Researcher: What surface does this nanobody cover on its target, a cupin type-2 domain-containing protein?

Target: MVKSVIQKLNWNAIPTEQVNPMMVRQMVYGKEIMIVKMSFKDGFEVPWHQHPNEQISQIFKGICRFWLANQSESIDLKAGEILVIPANVAHKALMIGAVEAVDTFSPPRQDWLDGTDNYLKR

Starting nanobody: ELQLVESGGGLVQAGGSLTVSCAASGFTFSNHDMGWSRQAPGKERELVAYITYYGSINYEDTVKGRFTISRDNAKNTLYLQMNSLKPEDTAMYYCARLRFGDNEPDYWGQGTQVTVSG

Here is the predicted structure of the unmutated complex.
Amino acid sequence: MVKSVIQKLNWNAIPTEQVNPMMVRQMVYGKEIMIVKMSFKDGFEVPWHQHPNEQISQIFKGICRFWLANQSESIDLKAGEILVIPANVAHKALMIGAVEAVDTFSPPRQDWLDGTDNYLKR
Amino acid sequence: ELQLVESGGGLVQAGGSLTVSCAASGFTFSNHDMGWSRQAPGKERELVAYITYYGSINYEDTVKGRFTISRDNAKNTLYLQMNSLKPEDTAMYYCARLRFGDNEPDYWGQGTQVTVSG
Repeated sequence: MVKSVIQKLNWNAIPTEQVNPMMVRQMVYGKEIMIVKMSFKDGFEVPWHQHPNEQISQIFKGICRFWLANQSESIDLKAGEILVIPANVAHKALMIGAVEAVDTFSPPRQDWLDGTDNYLKR
Repeated sequence: ELQLVESGGGLVQAGGSLTVSCAASGFTFSNHDMGWSRQAPGKERELVAYITYYGSINYEDTVKGRFTISRDNAKNTLYLQMNSLKPEDTAMYYCARLRFGDNEPDYWGQGTQVTVSG
């Protein structure tokens, strides 16, 4: 029995995880890449963290303010805007208003899959 | 401390039904593909059914139509309902967590014995 890697999916069928009181996510992953659809309440703070995964963040609603270790000034992402975060660049974020976002990671975030992402579960 | 604990095995007459269960802990169950493998005496372990984290289900041909895999993410539990059991279904049944892409189990439990007598 071999799993097919060709899949048509709908976000409505993807499990929703309440990560903490202010954040939900839905994750779709394959072998090499992960896409995560996320909703955040106004004022949520993602603490400083880093990971070996390359990250592309896309904002669809609200404003996400990023601070990155290799930048002196914060970067605001609003609807339609995209940020590429290289592997192992430490970052933190603040949600200004309710935020709807999609993050893409390569490789997939194993800490998110395994539930060992304690920095989000404060 | 990842654990997969199977239960519900036993002796059943041919044509009968049995459900085995797997309680999962130590990881986020809802994020993972899960499956049932079995090992009959003198045979290699074989994956007979799996269910993906998004709910897609696949069966080995010899059990299709007779076995039903399901999951309850709220209870962190995987199930295998086995109907129309045959003596050939006699095996140790193992709950497995599966890696995406190659169907290799990265964890499995100690198993639960299912014996079908004729």

Modeller: It spans the target's N-terminal loops, a short strand and a helix near the C-terminus. All structures and outcomes here are computed predictions, not laboratory measurements. Numbering is sequential along each chain, not by an antibody scheme. Each round alters the best design so far, the template.

Researcher: Round 1 makes T28Y in CDR1, with F100I and N103W in CDR3. The starting nanobody has no reliable pose, so its contacts are unknown. Is predicted binding stronger, weaker or unchanged?

Modeller: Weaker. The variant also lacks a dependable pose, so contacts cannot explain it.

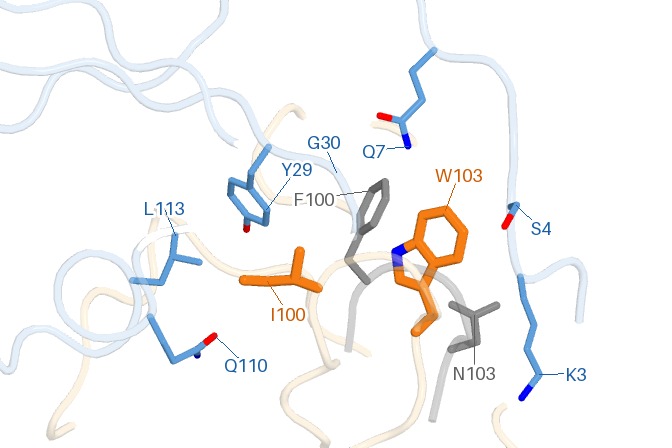
F100I and N103W, with old side chains gray, new ones orange, and target residues including Lys3, Tyr29 and Gln110 blue. The close-ups each come from a single predicted structure, whose polar contacts are dashed; only those that persist from model to model count as bonds in the text.

Researcher: Round 2 tries Y50V, R99E and N103E on the same start. Does predicted binding go down?

Modeller: Yes, it goes down, again with no settled pose to interpret.

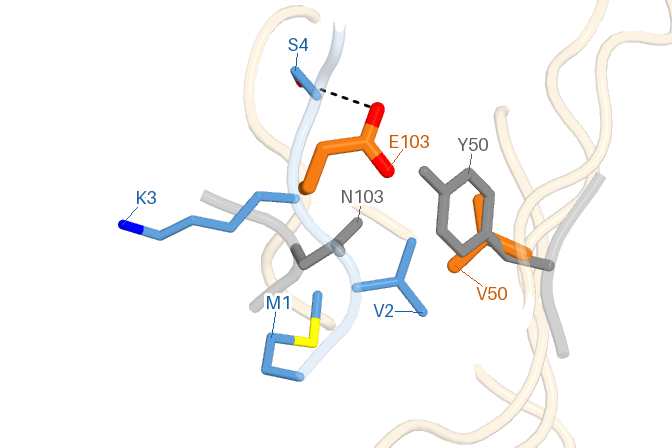
N103E and Y50V with target Met1 through Ser4.

Researcher: Do N31F, Y53F, R99F and N103G, in round 3, strengthen or weaken binding?

Modeller: They are predicted to weaken it. Placement stays uncertain, and the start remains the template.

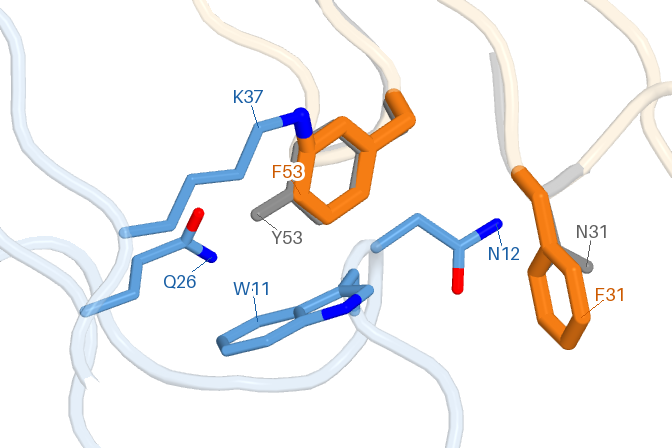
N31F and Y53F with target Trp11, Asn12, Gln26 and Lys37, the old binder overlaid on the new pose.

Researcher: Round 4 brings N58D and Y59M in CDR2, with F100Y. Stronger, weaker or unchanged?

Modeller: Stronger in the prediction, and this becomes the template. A pose emerges: binder Tyr100 rests against target Tyr29, Gly30 and Lys31, while Asp58 and Met59 graze target Met1. The added hydroxyl may suit that partly polar patch, though no substitution is tested alone.

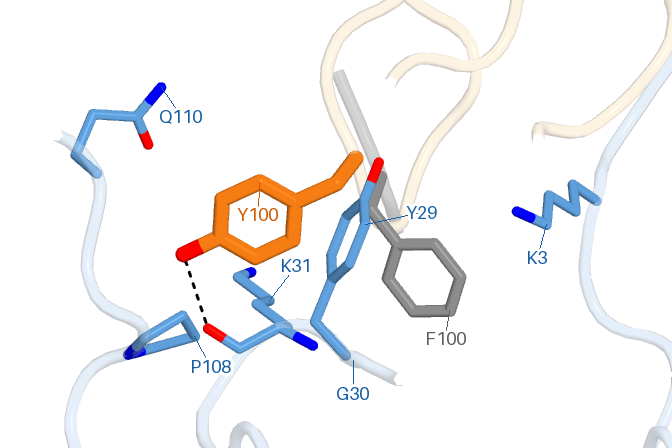
F100Y with target Tyr29, Gly30, Lys31 and Gln110.

Researcher: Round 5 makes H32Y, Y53F, M59Y and Y100N. Binder His32 and Tyr53 hydrogen-bond to the target backbone at Leu113 and Tyr29, respectively. Does predicted binding fall?

Modeller: Yes, sharply, and the pose becomes unreliable. Removing the binder's Tyr53 hydroxyl and Tyr100 ring plausibly costs both bonding and packing.

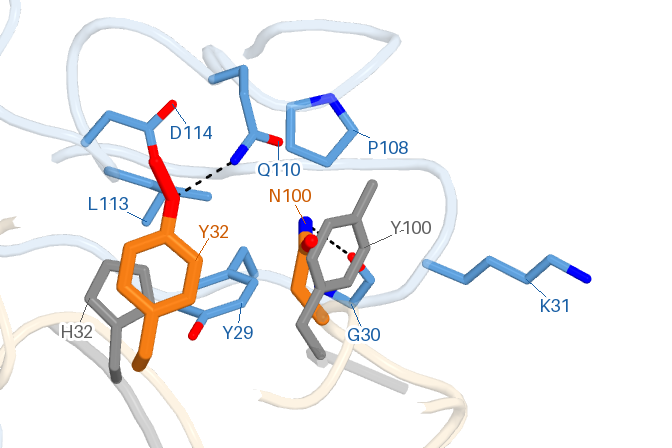
Y100N and H32Y with target Tyr29, Lys31, Leu113 and Asp114.

Researcher: Round 6 tries D33E, Y50Q and N103V. Tyr50 lies against target Met1, Asp33 brushes target Tyr29, and Asn103 skims target Val2 and Lys3. Does binding strengthen or weaken?

Modeller: It is predicted to weaken greatly, with no clear pose. Glutamine may be a poor replacement for an aromatic face against methionine.

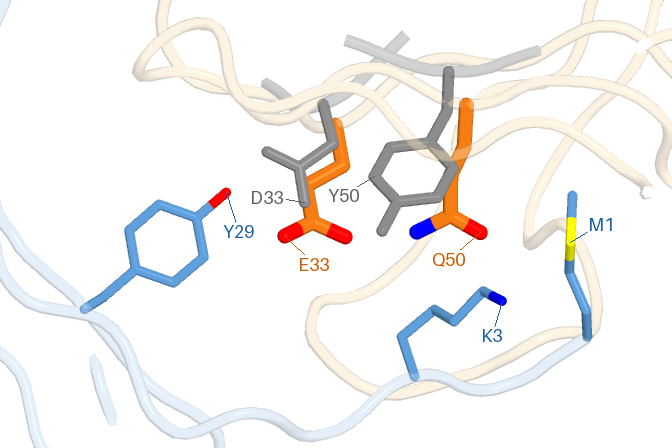
Y50Q and D33E with target Met1, Lys3 and Tyr29.

Researcher: Round 7 combines N31T, Y53D, M59D and N103G. Binder Asn31 hydrogen-bonds with target Tyr29, Trp112 and Leu113, and Tyr53 covers target Val28 and Tyr29. Stronger, weaker or unchanged?

Modeller: Far weaker, as modelled, and the placement is lost. Disturbing those bonds, or putting a charge where a ring sits, could be responsible.

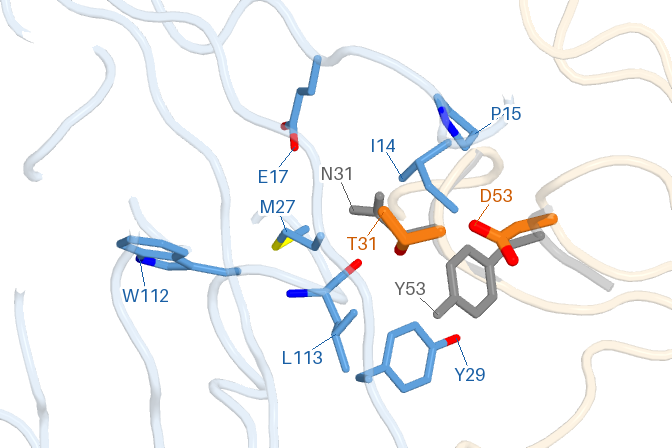
Y53D and N31T with target Tyr29, Trp112 and Leu113, the variant overlaid on the earlier pose.

Researcher: Round 8 makes Y54F, D58M and Y100W. Tyr54 leans on target Gln7 and Leu9; the others sit as in round 4. Does predicted binding drop?

Modeller: Yes, steeply, leaving no trustworthy pose. Tryptophan may be too bulky here, or the lost polar groups may matter.

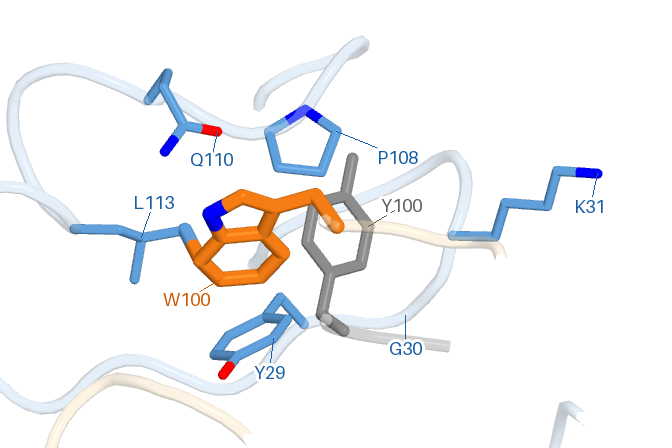
Y100W with target Tyr29, Gly30, Lys31 and Gln110.

Researcher: Round 9 pairs D33Y and Y53E, both at positions touching target Tyr29. Do they strengthen or weaken binding?

Modeller: They are predicted to weaken it greatly, with the pose unresolved. As in round 7, an acid probably cannot replace the packing of binder Tyr53.

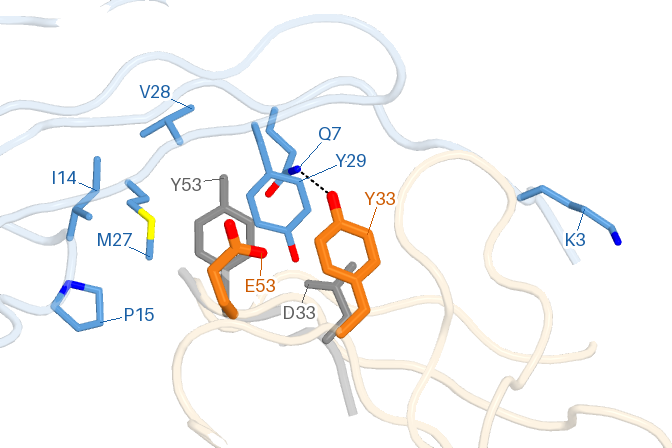
Y53E and D33Y with target Met27, Val28 and Tyr29.

Researcher: Round 10 tries Y53L, R97Y and Y100F. Both old tyrosines contact target Tyr29, and Arg97 forms a salt bridge with target Asp114. Stronger, weaker or unchanged?

Modeller: Much weaker by prediction, with no dependable pose. The bridging charge and both original hydroxyls go together, so any could contribute.

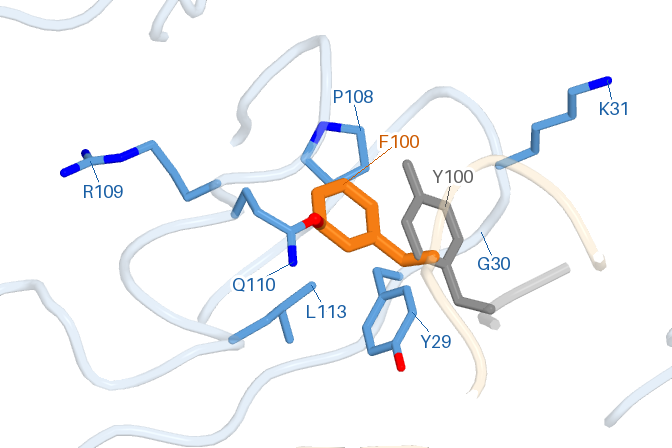
Y100F with target Tyr29, Pro108, Gln110 and Leu113.

Researcher: Round 11 makes H32R, Y54L and S56G. His32 contacts target Leu113, Tyr54 meets target Gln7 and Leu9, and Ser56 grazes that glutamine. Does predicted binding go down?

Modeller: No, it goes up, giving a new template. Binder Arg32 takes over from Arg97 in bridging to target Asp114. Leu54 nestles against target Leu9 and Ile14, its backbone bonding to target Gln7, while Gly56 makes only light contact. Charge pairing and aliphatic packing may both help.

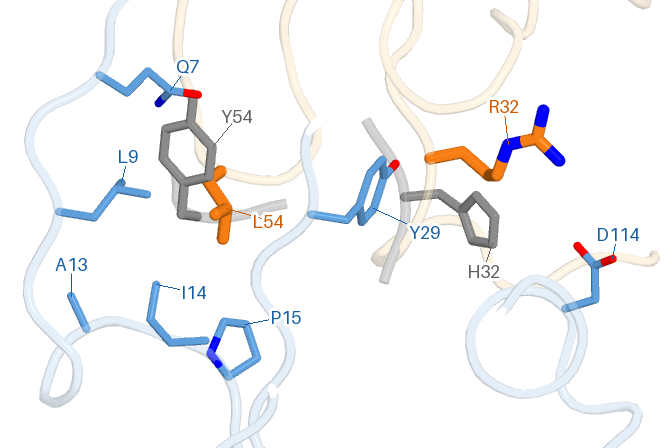
Y54L and H32R with target Gln7, Leu9, Ile14 and Asp114.

Researcher: Round 12 revisits two of those positions with L54T and G56L, plus Y100F. Binder Tyr100 now hydrogen-bonds to target Asp114. Does binding strengthen or weaken?

Modeller: It is predicted to weaken. Leu56 gains packing on target Val5 and Gln7, but Thr54 misses target Ile14, and Phe100 cannot bond to target Asp114. The losses apparently outweigh the gains.

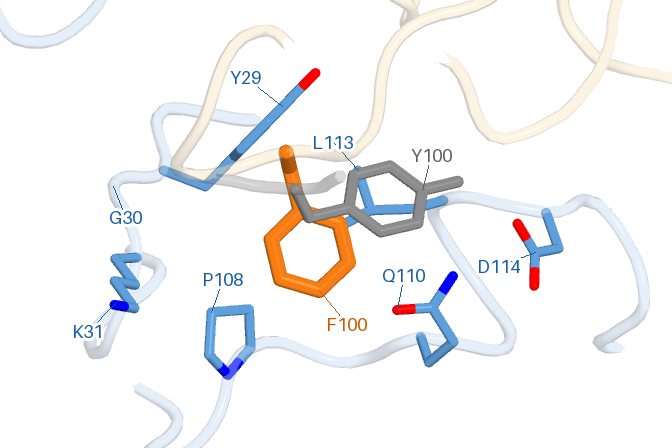
Y100F with target Tyr29, Gln110, Leu113 and Asp114.

Researcher: Round 13 tries N31R, T52L and D58W. Asn31 bonds to target Tyr29 and Leu113, Thr52 bonds to target Gln7, and Asp58 touches target Met1. Stronger, weaker or unchanged?

Modeller: Weaker, as computed. Binder Arg31 pairs with target Glu17 but approaches the like-charged target Arg25. Leu52 only packs against target Gln7, and Trp58 meets target Lys3 and Val5. Binder Arg32 loses its bridge, so the larger side chains may disrupt the polar network.

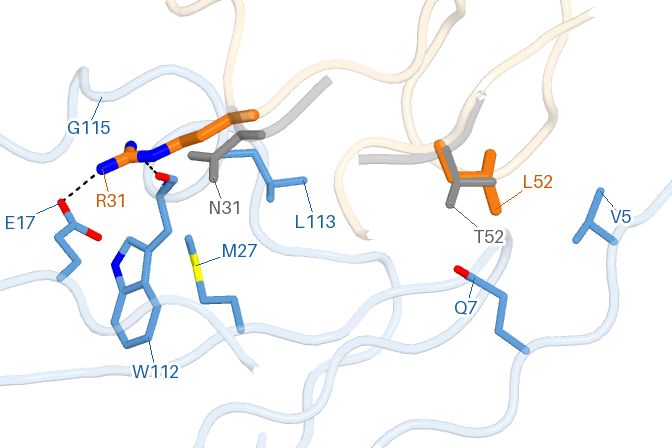
N31R and T52L with target Gln7, Glu17 and Trp112.

Researcher: Round 14 pairs T28K and N103E. Thr28 brushes target Leu113 and Asp114, and Asn103 bonds to the backbone of target Val2. Does predicted binding fall?

Modeller: No, it rises, and both join the template. Lys28 forms a salt bridge with target Glu17, while Glu103 lies against target Lys3 and bonds to target Ser4. Complementary charges are a likely reason. N103E also features in round 2's setback, so context seems to matter.

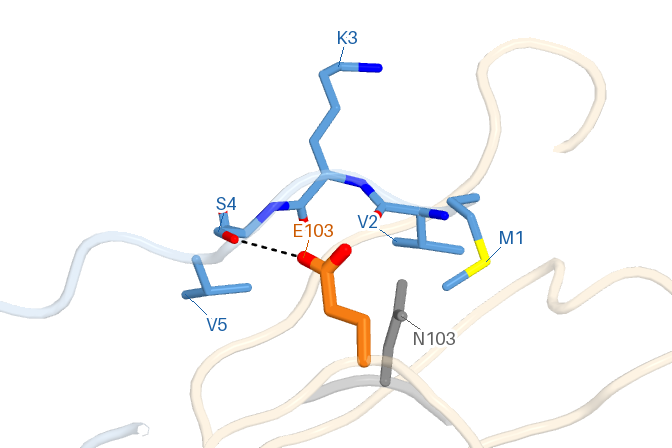
N103E with target Met1 through Val5.

Researcher: Round 15 changes those two again, with K28T and E103D, and adds R32Y. Arg32 now only skims target Tyr29 and Asp114. Does binding strengthen or weaken?

Modeller: It is predicted to weaken greatly. Tyr32 hydrogen-bonds to target Asp114, but binder Tyr100 loses its own bond there. Thr28 has no salt bridge, and Asp103 merely grazes target Val2, perhaps being too short to reach target Ser4.

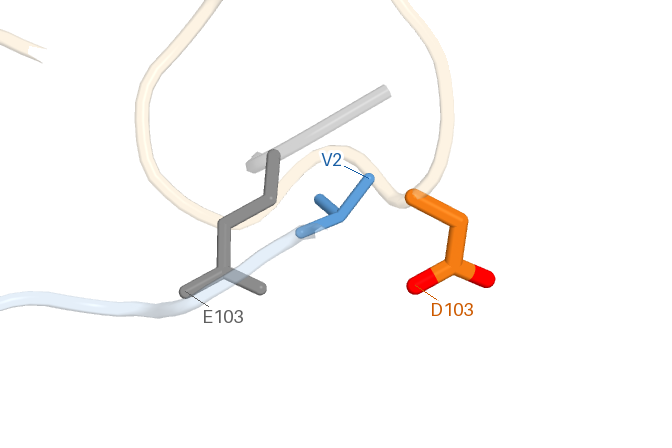
E103D with target Val2, the old binder overlaid on the new pose.

Researcher: Round 16 makes S30R, G55N, L98S and R99L. Gly55 brushes target Gln7; the others have no consistent contact. Stronger, weaker or unchanged?

Modeller: Stronger in the prediction, and all four are kept. Asn55 and Leu99 touch the target only lightly, and Arg30 and Ser98 make no lasting contact, so their contacts do not explain it. The effect may be indirect: binder Arg32 gains target Gln110 and Leu113, although binder Lys28 loses its bridge.

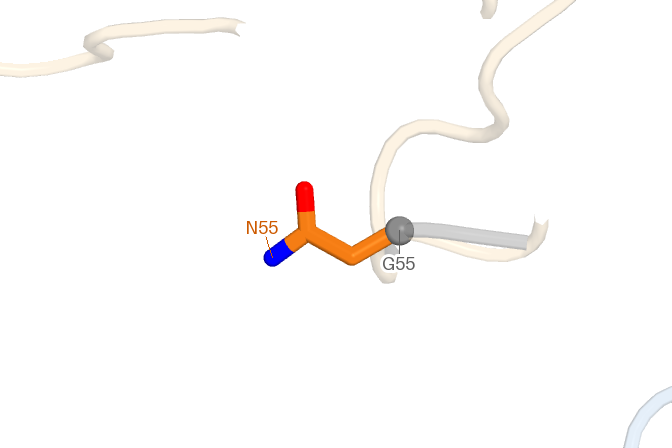
G55N, with no target residue close enough to draw.

Researcher: Round 17 tries G56S and D58N. Gly56 skims target Val5 and Gln7, while Asp58 touches target Met1 and bonds to the backbone of target Val2. Does predicted binding drop?

Modeller: Yes, it drops. Ser56 bonds to target Gln7, but the binder's Leu54 backbone stops doing so, and Asn58 bonds to the backbone of target Lys3 instead. The new bonds may simply displace better ones.

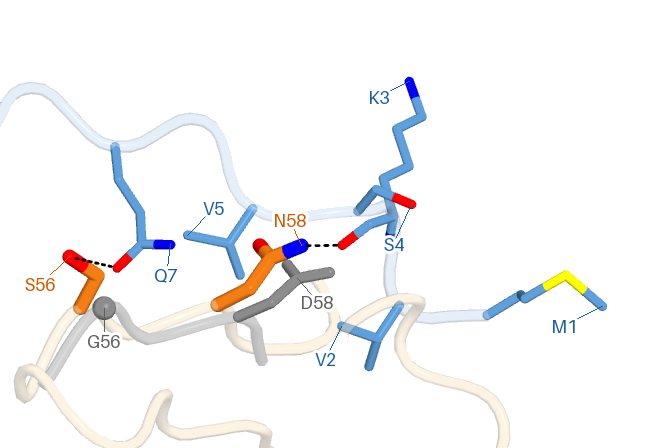
D58N and G56S with target Met1, Val2, Lys3 and Gln7.

Researcher: Which design is best overall?

Modeller: The round 16 template, predicted to bind far better than the start, with a confidently modelled interface. It carries T28K, S30R, H32R, Y54L, G55N, S56G, N58D, Y59M, L98S, R99L, F100Y and N103E.

Its sequence: ELQLVESGGGLVQAGGSLTVSCAASGFKFRNRDMGWSRQAPGKERELVAYITYLNGIDMEDTVKGRFTISRDNAKNTLYLQMNSLKPEDTAMYYCARSLYGDEEPDYWGQGTQVTVSG

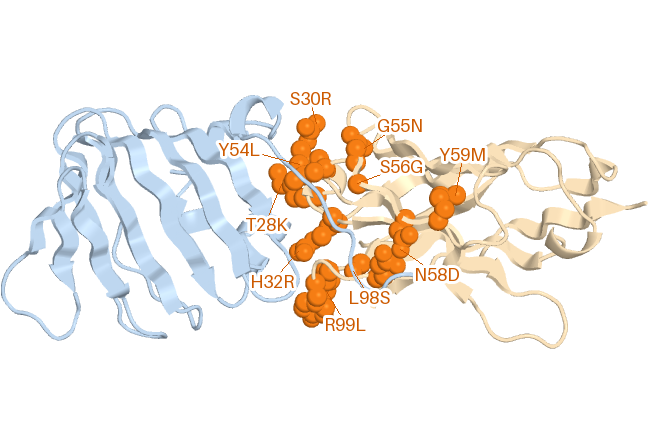
The final complex, target pale blue and binder pale orange, with side chains that differ from the start as orange spheres.

Researcher: What does this target want from a binder?

Modeller: In CDR2, the predictions favor Tyr53 bonding to the backbone of target Met27 and Tyr29, aliphatic Leu54 against target Leu9, Ile14 and Pro15, and small, polar Thr52 at target Gln7. In CDR1, they favor polar Asn31 at target Leu113 and positive Arg32 at target Asp114. Acids suit the target's N-terminus and lysines: binder Asp58, Glu103 and Glu104 line target Met1 to Lys3, and Asp102 pairs with target Lys31.

They disfavor replacing binder Tyr53 or Tyr100, although the latter is not among the main final contacts. They also disfavor shortening binder Glu103, enlarging Gly56, or adding bulk at 31, 52 and 58. Every round changes several residues, so each preference remains an inference.